The target is an adenylate/guanylate cyclase domain-containing protein from an Acidimicrobiales bacterium.

Target sequence: MSTSFSSPQQSAFRVRRTVGFLDLSGFTKFSNEFGDDAAVEQLAIFRSIVRHTGAGGGVRVAKWLGDGAMFGGSNAASVIAVLLRVMHRVRSKGLLEVHGGVTTGDVIFFEGDDYIGSSVNLAARLADRAIPGQLLGPVSILPGLAGSDAVIGSVVVPSFGEAIEVADLCKAARLVESLNL

Starting binder sequence: SEEKLERLREYKQQLEQATTAEEVRELKAQALEEFHGAEGDIALLAFYLEVEMDKREKKLEEEEEAEN

Computed backbone of the complex, before any changes:
């Protein structure tokens, strides 16, 4: 190619986005133990909460993914707030917890409803590593996370060969203590 | 907005001054109503403040039950 990515001004739909994944924890095990009807009820609670929490602020449910959902938006704090609120509400209303992962990076917006890129893959990988009730993200996603009690360790990023320090955003309550903003 | 940030600081100060679980519950209800639909940093900070309110409410409830 004369350009690696046909150089229209948006670099063939390249945009900076915060992308997050939430999944119901233990959904397959729950379905096997309590039956498909009970599992569908939990999924309905999850999806209802997602629809009612995710509207506005430029945060969208980009895609439904079985027992989970993919979210996107241009403002990291807005996306993270929606993810955390969904997790909180599911804990209070459902029988299953939620886990997830979230990253910010440059992505390709493909066919109107999909984000493609290494940051999206990292968000999915973080979601897979999260235990029930965790929302994992790189410490760079919000100011104040590096060096805080929210840090849980590092994840190796195969495409870059680098370790990325990761925090549990559910435990970043000390950001409230920095309201001396 | 700066106005909303100042409101969050006021709520945090009132939380620190609260001495009963009922005071915290009233404060939490007010904050939830005021920050409903908030976006960006305000939405995120309001969520974390709610977590701190939950923790203080629980601590005060335990202290009050031990006194009864």
């Amino acid at each position: 190619m004369s350009t690696s990515f046909s150089s229209p001004q948006q670099s063939a739909f390249r945009v900076r986005r915060t992308v997050g994944f939430l999944d119901l924890s233990g959904f397959t095990k729950f379905s096997n133990e309590f039956g498909d009807d009970a599992a569908v009820e939990q999924l309905a609670i999850f999806r209802s909460i997602v629809r009612h929490t995710g509207a506005g602020g430029g945060v969208r449910v980009a895609k439904w993914l079985g027992d989970g959902a993919m979210f996107g938006g241009s403002n990291a704090a807005s996306v993270i707030a929606v993810l955390l609120r969904v997790m909180h509400r599911v804990r209070s209303k459902g029988l299953l917890e939620v886990h997830g992962g979230v990253t910010t990076g440059d992505v390709i917006f493909f066919e109107g409803d999909d984000y493609i890129g290494s940051s999206v893959n990292l968000a999915a990988r973080l979601a897979d590593r999260a235990i029930p009730g965790q929302l994992l993200g790189p410490v760079s996603i919000l100011p104040g996370l590096a060096g805080s009690d929210a840090v849980i360790g590092s994840v190796v990023v195969p495409s870059f060969g680098e370790a990325i320090e990761v925090a549990d955003l559910c435990k970043a309550a000390r950001l409230v203590e920095s309201l001396n903003l | 907005s700066e106005e909303k940030l100042e409101r969050l600081r006021e709520y945090k100060q009132q939380l620190e001054q609260a001495t009963t679980a009922e005071e915290v519950r009233e404060l939490k209800a007010q904050a939830l109503e005021e920050f409903h639909g908030a976006e960006g940093d305000i939405a995120l900070l309001a969520f974390y403040l709610e977590v701190e309110m939950d923790k203080r409410e629980k601590k005060l409830e335990e202290e009050e039950e031990a006194e009864n």

All structures and binding outcomes described here are computed predictions, and none has been measured.

The first design carries Leu45Tyr in the binder's third helix, where the leucine rests against the target's Leu179. The predicted effect is neutral, and the starting binder remains the best design so far. The tyrosine finds no lasting partner on the target, which suggests that the leucine's contact contributes little.

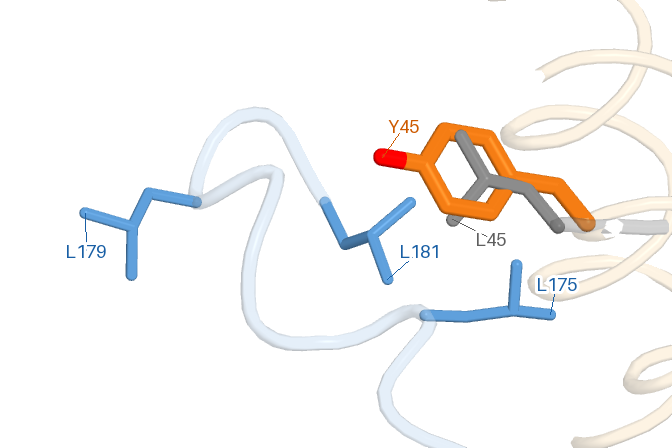
Leu45Tyr beside the target's Leu175, Leu179 and Leu181, with the old side chain in gray, the new one in orange and target residues in blue. The close-ups each come from a single predicted structure, whose polar contacts are dashed; only those that persist from model to model count as bonds in the text.

Leu44Phe changes the neighboring binder residue, which sits against the target's Ala77, Ala81 and Leu142. This design comes out far behind in the prediction and is dropped. The ring keeps Leu142 but trades the alanines for the target's Ile80, Leu84 and Leu175. The binder's Tyr48 loses its contacts with Leu84, Ala172 and the backbone of Leu169, while its Glu50 gains a salt bridge to Arg89. The likely problem is shape: phenylalanine suits a hydrophobic patch chemically, but its bulk appears to displace a neighbor.

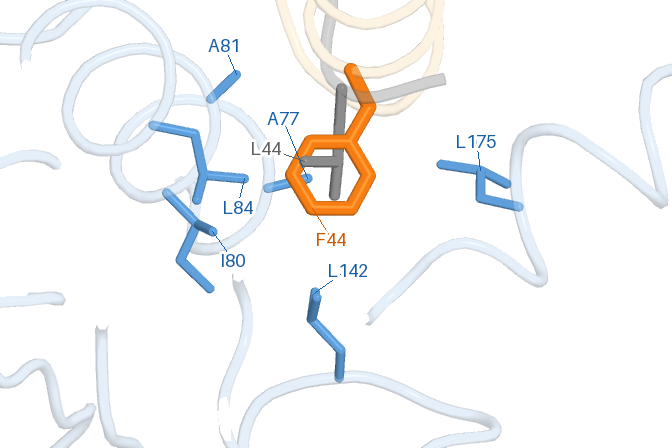
Leu44Phe with the target's Ala77, Ile80, Ala81, Leu84, Leu142 and Leu175.

Gly40Leu adds a side chain in the loop before the binder's third helix, where the glycine backbone hydrogen-bonds to the target's Ser78. The substitution is computed to be strongly unfavorable and is not kept. The binder no longer has a reliable placement on the target. Glycine allows close approach and backbone angles that other residues resist, and this loop may need either property.

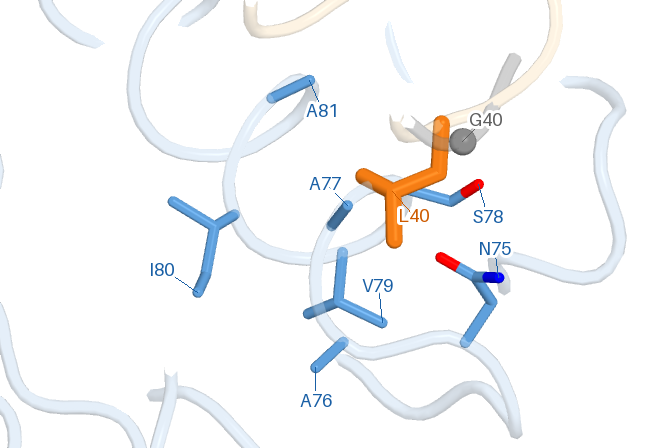
Gly40Leu, laid onto the earlier design's pose, with target residues Asn75 through Ala81.

Gly40Met/Phe47Tyr replaces the same glycine along with a third-helix phenylalanine that lies against the target's Leu84, Arg85 and His88. The predicted effect is strongly negative, so the starting binder stays. Again the pose is too uncertain to assign contacts. Losing the glycine could be explanation enough, given the result with leucine, but the two substitutions cannot be separated here.

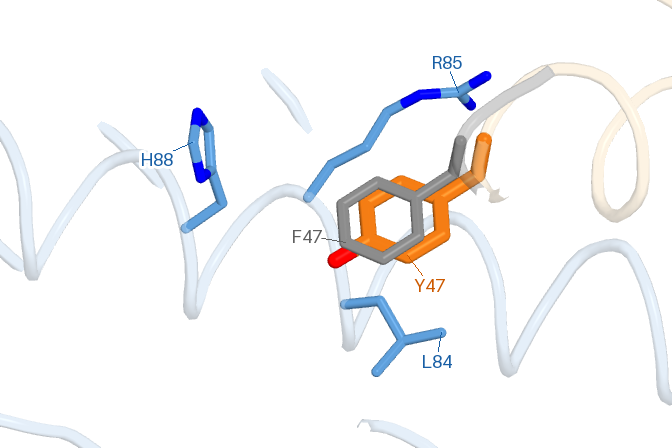
Phe47Tyr with the target's Leu84, Arg85 and His88.

Glu50Gln removes the charge from a third-helix residue that forms a salt bridge with the target's Arg85. The design falls far behind in the prediction and is discarded, with no well-defined binding pose. Glutamine is nearly the same size as glutamate and can still form hydrogen bonds, so the negative charge itself is probably what this arginine-bearing part of the target requires.

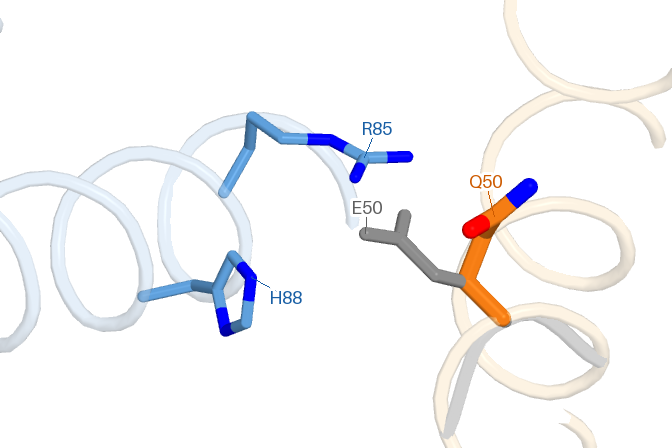
Glu50Gln, laid onto the earlier design's pose, with the target's Arg85 and His88.

Ala43Asn enlarges a third-helix residue that only grazes the target's Ala81. It is computed to be unfavorable and is set aside. The asparagine does press against Ala81 and hydrogen-bond to the target's Arg85, so added contact is no guarantee of improvement. One possibility is that these gains fail to repay the cost of partly burying an amide and giving up alanine's strong preference for helices.

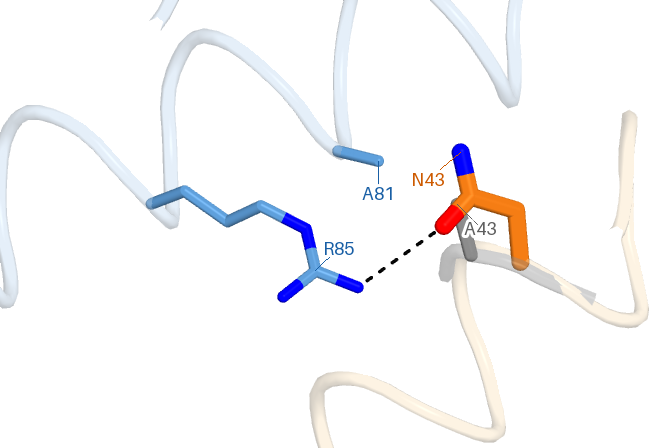
Ala43Asn with the target's Ala81 and Arg85.

Lys12Ile/Tyr48Phe alters the binder's first and third helices. The lysine brushes the target's Val176 and Glu177, while the tyrosine lies against Leu84, Ala172, Ala173 and Val176 and hydrogen-bonds to the backbone of Leu169. The pair comes out behind in the prediction, and neither substitution is retained. Ile12 makes no consistent contact. Phe48 sits against the target's Leu84, Ala172, Leu175 and Val176 without the hydrogen bond. Both substitutions remove a polar group, and either could account for the loss.

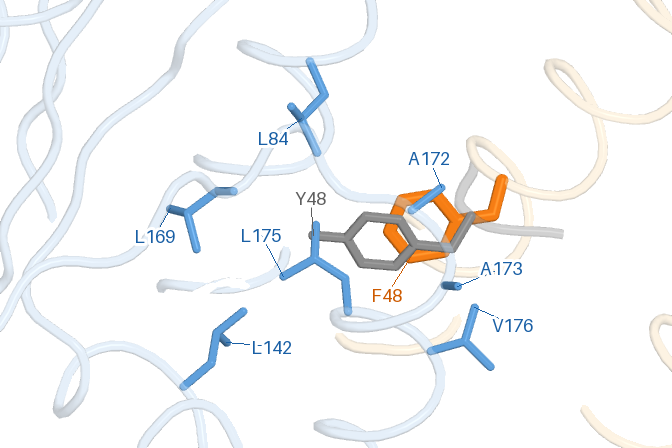
Tyr48Phe with the target's Leu84, Leu142, Leu169, Ala172, Ala173, Leu175 and Val176.

Arg9Gln shortens a first-helix side chain that leans on the target's last residue, Leu181. The prediction is essentially unchanged, and the arginine stays. Glutamine hydrogen-bonds to the backbone of the target's Leu179 instead. This looks like an even exchange of peripheral contacts, with no particular need for a positive charge.

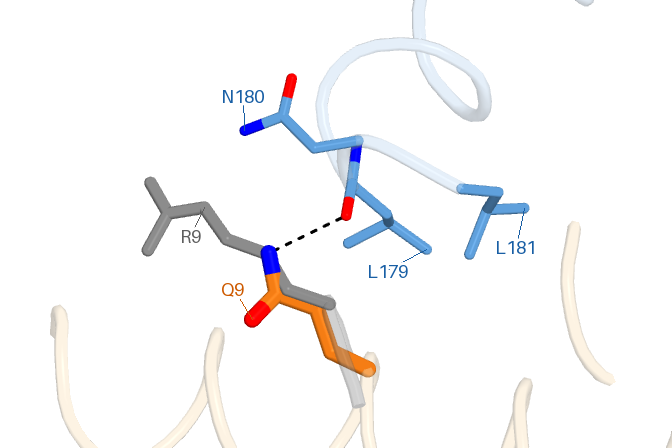
Arg9Gln with the target's Leu179, Asn180 and Leu181.

Asp41Leu puts a hydrophobic residue at the start of the binder's third helix, where the aspartate has only slight contact with the target's Ala77. The design comes out level in the prediction and is not adopted. Leucine is just as marginal against Ala77, so it apparently finds little hydrophobic surface to cover.

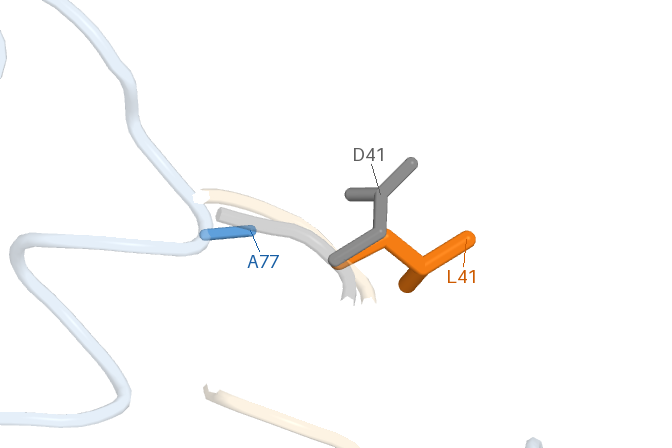
Asp41Leu with the target's Ala77.

Tyr48Gln replaces the binder's ring that contacts the target's Leu84, Ala172, Ala173 and Val176 and hydrogen-bonds to the Leu169 backbone. The predicted effect is positive, and this becomes the best design so far. Glutamine keeps only the contact with Val176, but the binder's Glu50 now lies closely against Arg85 and adds a salt bridge to Arg89. A slimmer, flexible side chain may let the helix settle nearer these target arginines. That extra bridge also appeared with Leu44Phe, however, so it does not ensure a gain by itself.

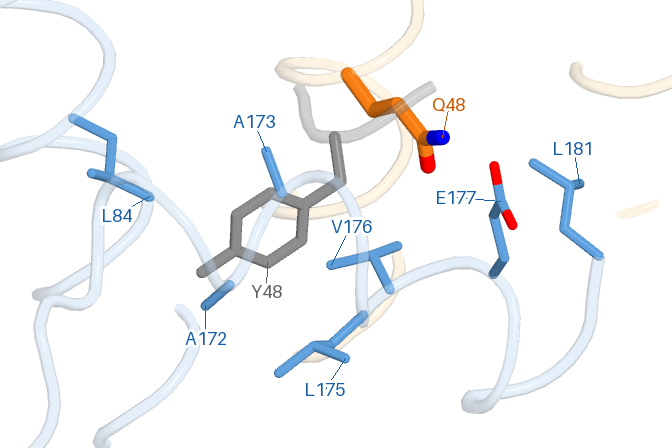
Tyr48Gln with the target's Leu84, Ala172, Ala173, Leu175, Val176, Glu177 and Leu181.

Gln48Leu makes the newly introduced residue, which rests on the target's Val176, nonpolar. Computed to be strongly unfavorable, it is rejected and Gln48 is kept. The binder loses any dependable pose, so merely being smaller than tyrosine is insufficient. Among the residues tried here, glutamine and tyrosine can both hydrogen-bond through their side chains, while leucine and phenylalanine cannot. A polar tip may therefore matter, although phenylalanine was never tested alone.

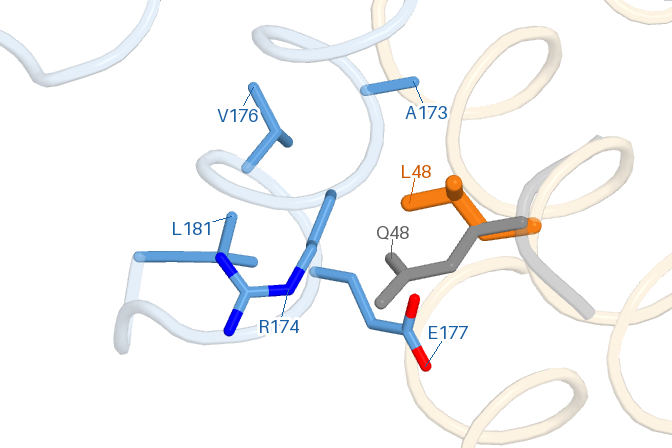
Gln48Leu with the target's Ala173, Arg174, Val176, Glu177 and Leu181.

Arg9Ile/Val51Ser is made on the Gln48 binder, where Arg9 skims the target's Asn180 and Leu181 and Val51, in the third helix, sits against His88. The predicted effect is large and negative, and both substitutions are dropped. No trustworthy pose emerges. Serine would give up the valine's nonpolar contact with the histidine, and position 9 has already tolerated glutamine, which casts suspicion on Val51Ser. Isoleucine is very different from glutamine, though, so the cause remains open.

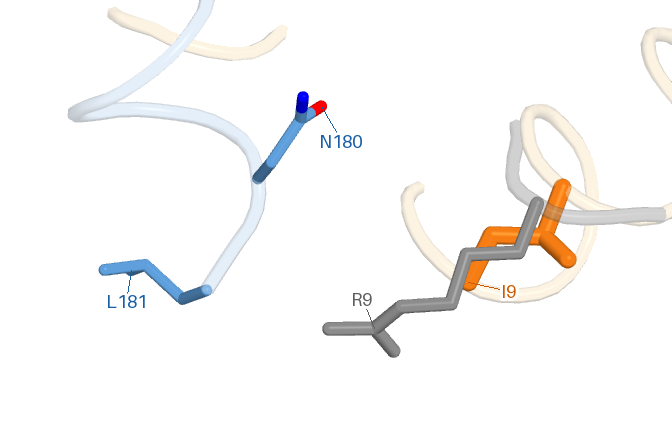
Arg9Ile with the target's Asn180 and Leu181.

Leu32Phe enlarges a residue in the binder's second helix that just reaches the target's Arg89. This design comes out behind in the prediction, and the leucine is retained. The phenylalanine has the same faint contact with Arg89, so the interface offers no explanation. The ring may fit less well among the binder's own helices.

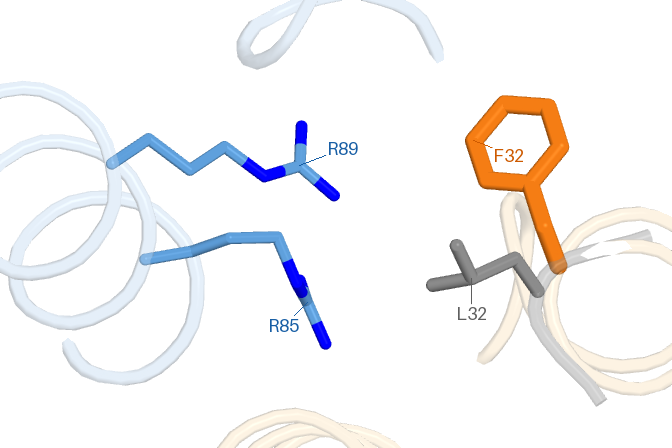
Leu32Phe with the target's Arg85 and Arg89.

Asp41Asn turns the binder's acid at the edge of the target's Ala77 into an amide. The substitution is computed to be favorable and joins Gln48 in the best design so far. Asparagine lightly touches the target's Ala77 and Val176, and close contact with Val176 passes from the binder's Gln48 to its Leu44. A neutral polar group may sit more easily than a charge beside these nonpolar residues. Leucine also removed the charge without benefit, albeit in the Tyr48 background, so asparagine's small size or hydrogen bonding may matter too.

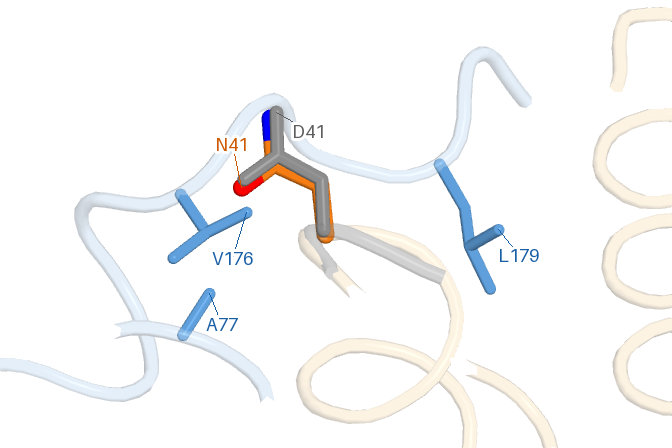
Asp41Asn with the target's Ala77, Val176 and Leu179.

Gly37Met/Phe47Tyr is added to the binder carrying Asn41 and Gln48. The loop glycine lies at the fringe of the target's Gly56 and Gly57, and the phenylalanine contacts Leu84, Arg85, His88 and Ala173. The pair comes out ahead in the prediction, and both are carried forward. Met37 still only brushes the target glycines. Tyr47 keeps Leu84, Arg85 and Ala173 but leaves His88, and the binder's Leu44 releases Val176. These contacts do not explain the gain, and neither substitution can be credited alone. Tyrosine is evidently acceptable at position 47 in this background, which strengthens the case against Gly40Met in the earlier pairing.

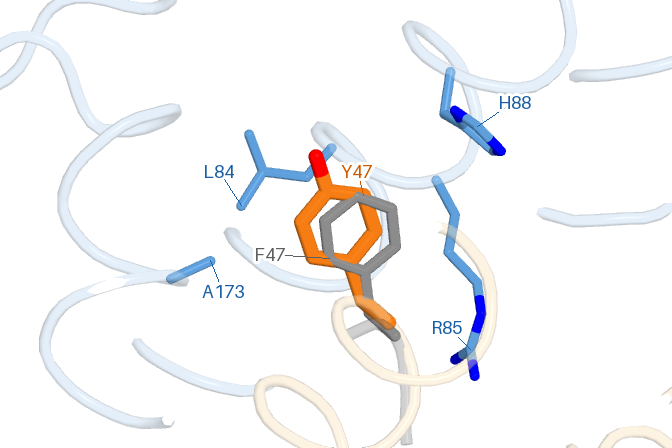
Phe47Tyr with the target's Leu84, Arg85, His88 and Ala173.

That design, Gly37Met/Asp41Asn/Phe47Tyr/Tyr48Gln, is the best overall. It comes out far ahead of the starting binder in the prediction, with a confidently modelled interface.

Final binder sequence: SEEKLERLREYKQQLEQATTAEEVRELKAQALEEFHMAEGNIALLAYQLEVEMDKREKKLEEEEEAEN

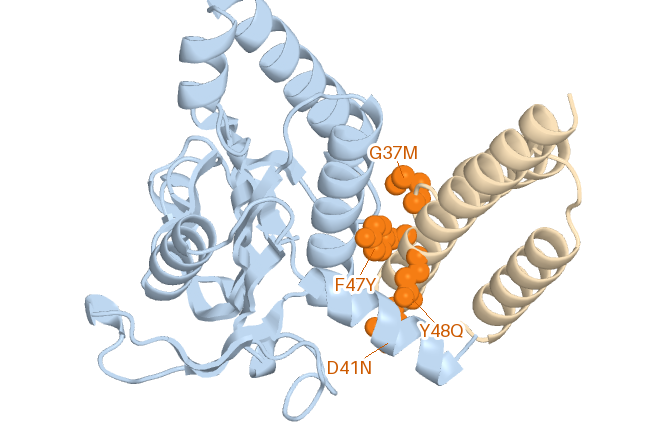
The whole final complex, with the target in pale blue, the binder in pale orange and the side chains that differ from the start as orange spheres.

Against this target, the predictions favor a binder that lays its third helix along the target helix running from Ala77 to Arg89. At one end, the binder's Gly40 hydrogen-bonds to Ser78, and Leu44 fits against Ala77, Ile80 and Ala81. In the middle, an aromatic residue at binder position 47 covers Leu84, Arg85 and Ala173. At the other end, the binder's Glu50 supplies a negative charge for Arg85 and Arg89, Val51 rests on His88, and Asp54 hydrogen-bonds to that histidine, though Asp54 was never varied.

Neutral amides are favored at binder positions 41 and 48, with Gln48 hydrogen-bonding to the target's Ala173 backbone in the final model. The binder's Arg9, Lys12 and Leu45 meet Leu181 at the target's tail, and single substitutions at positions 9 and 45 make little predicted difference.

The predictions argue against a bulky side chain in place of the binder's Gly40, phenylalanine at position 32 or 44, asparagine at 43, leucine at 48 and loss of the charge at 50. Overall they favor close fit and well-placed polar groups over added hydrophobic bulk.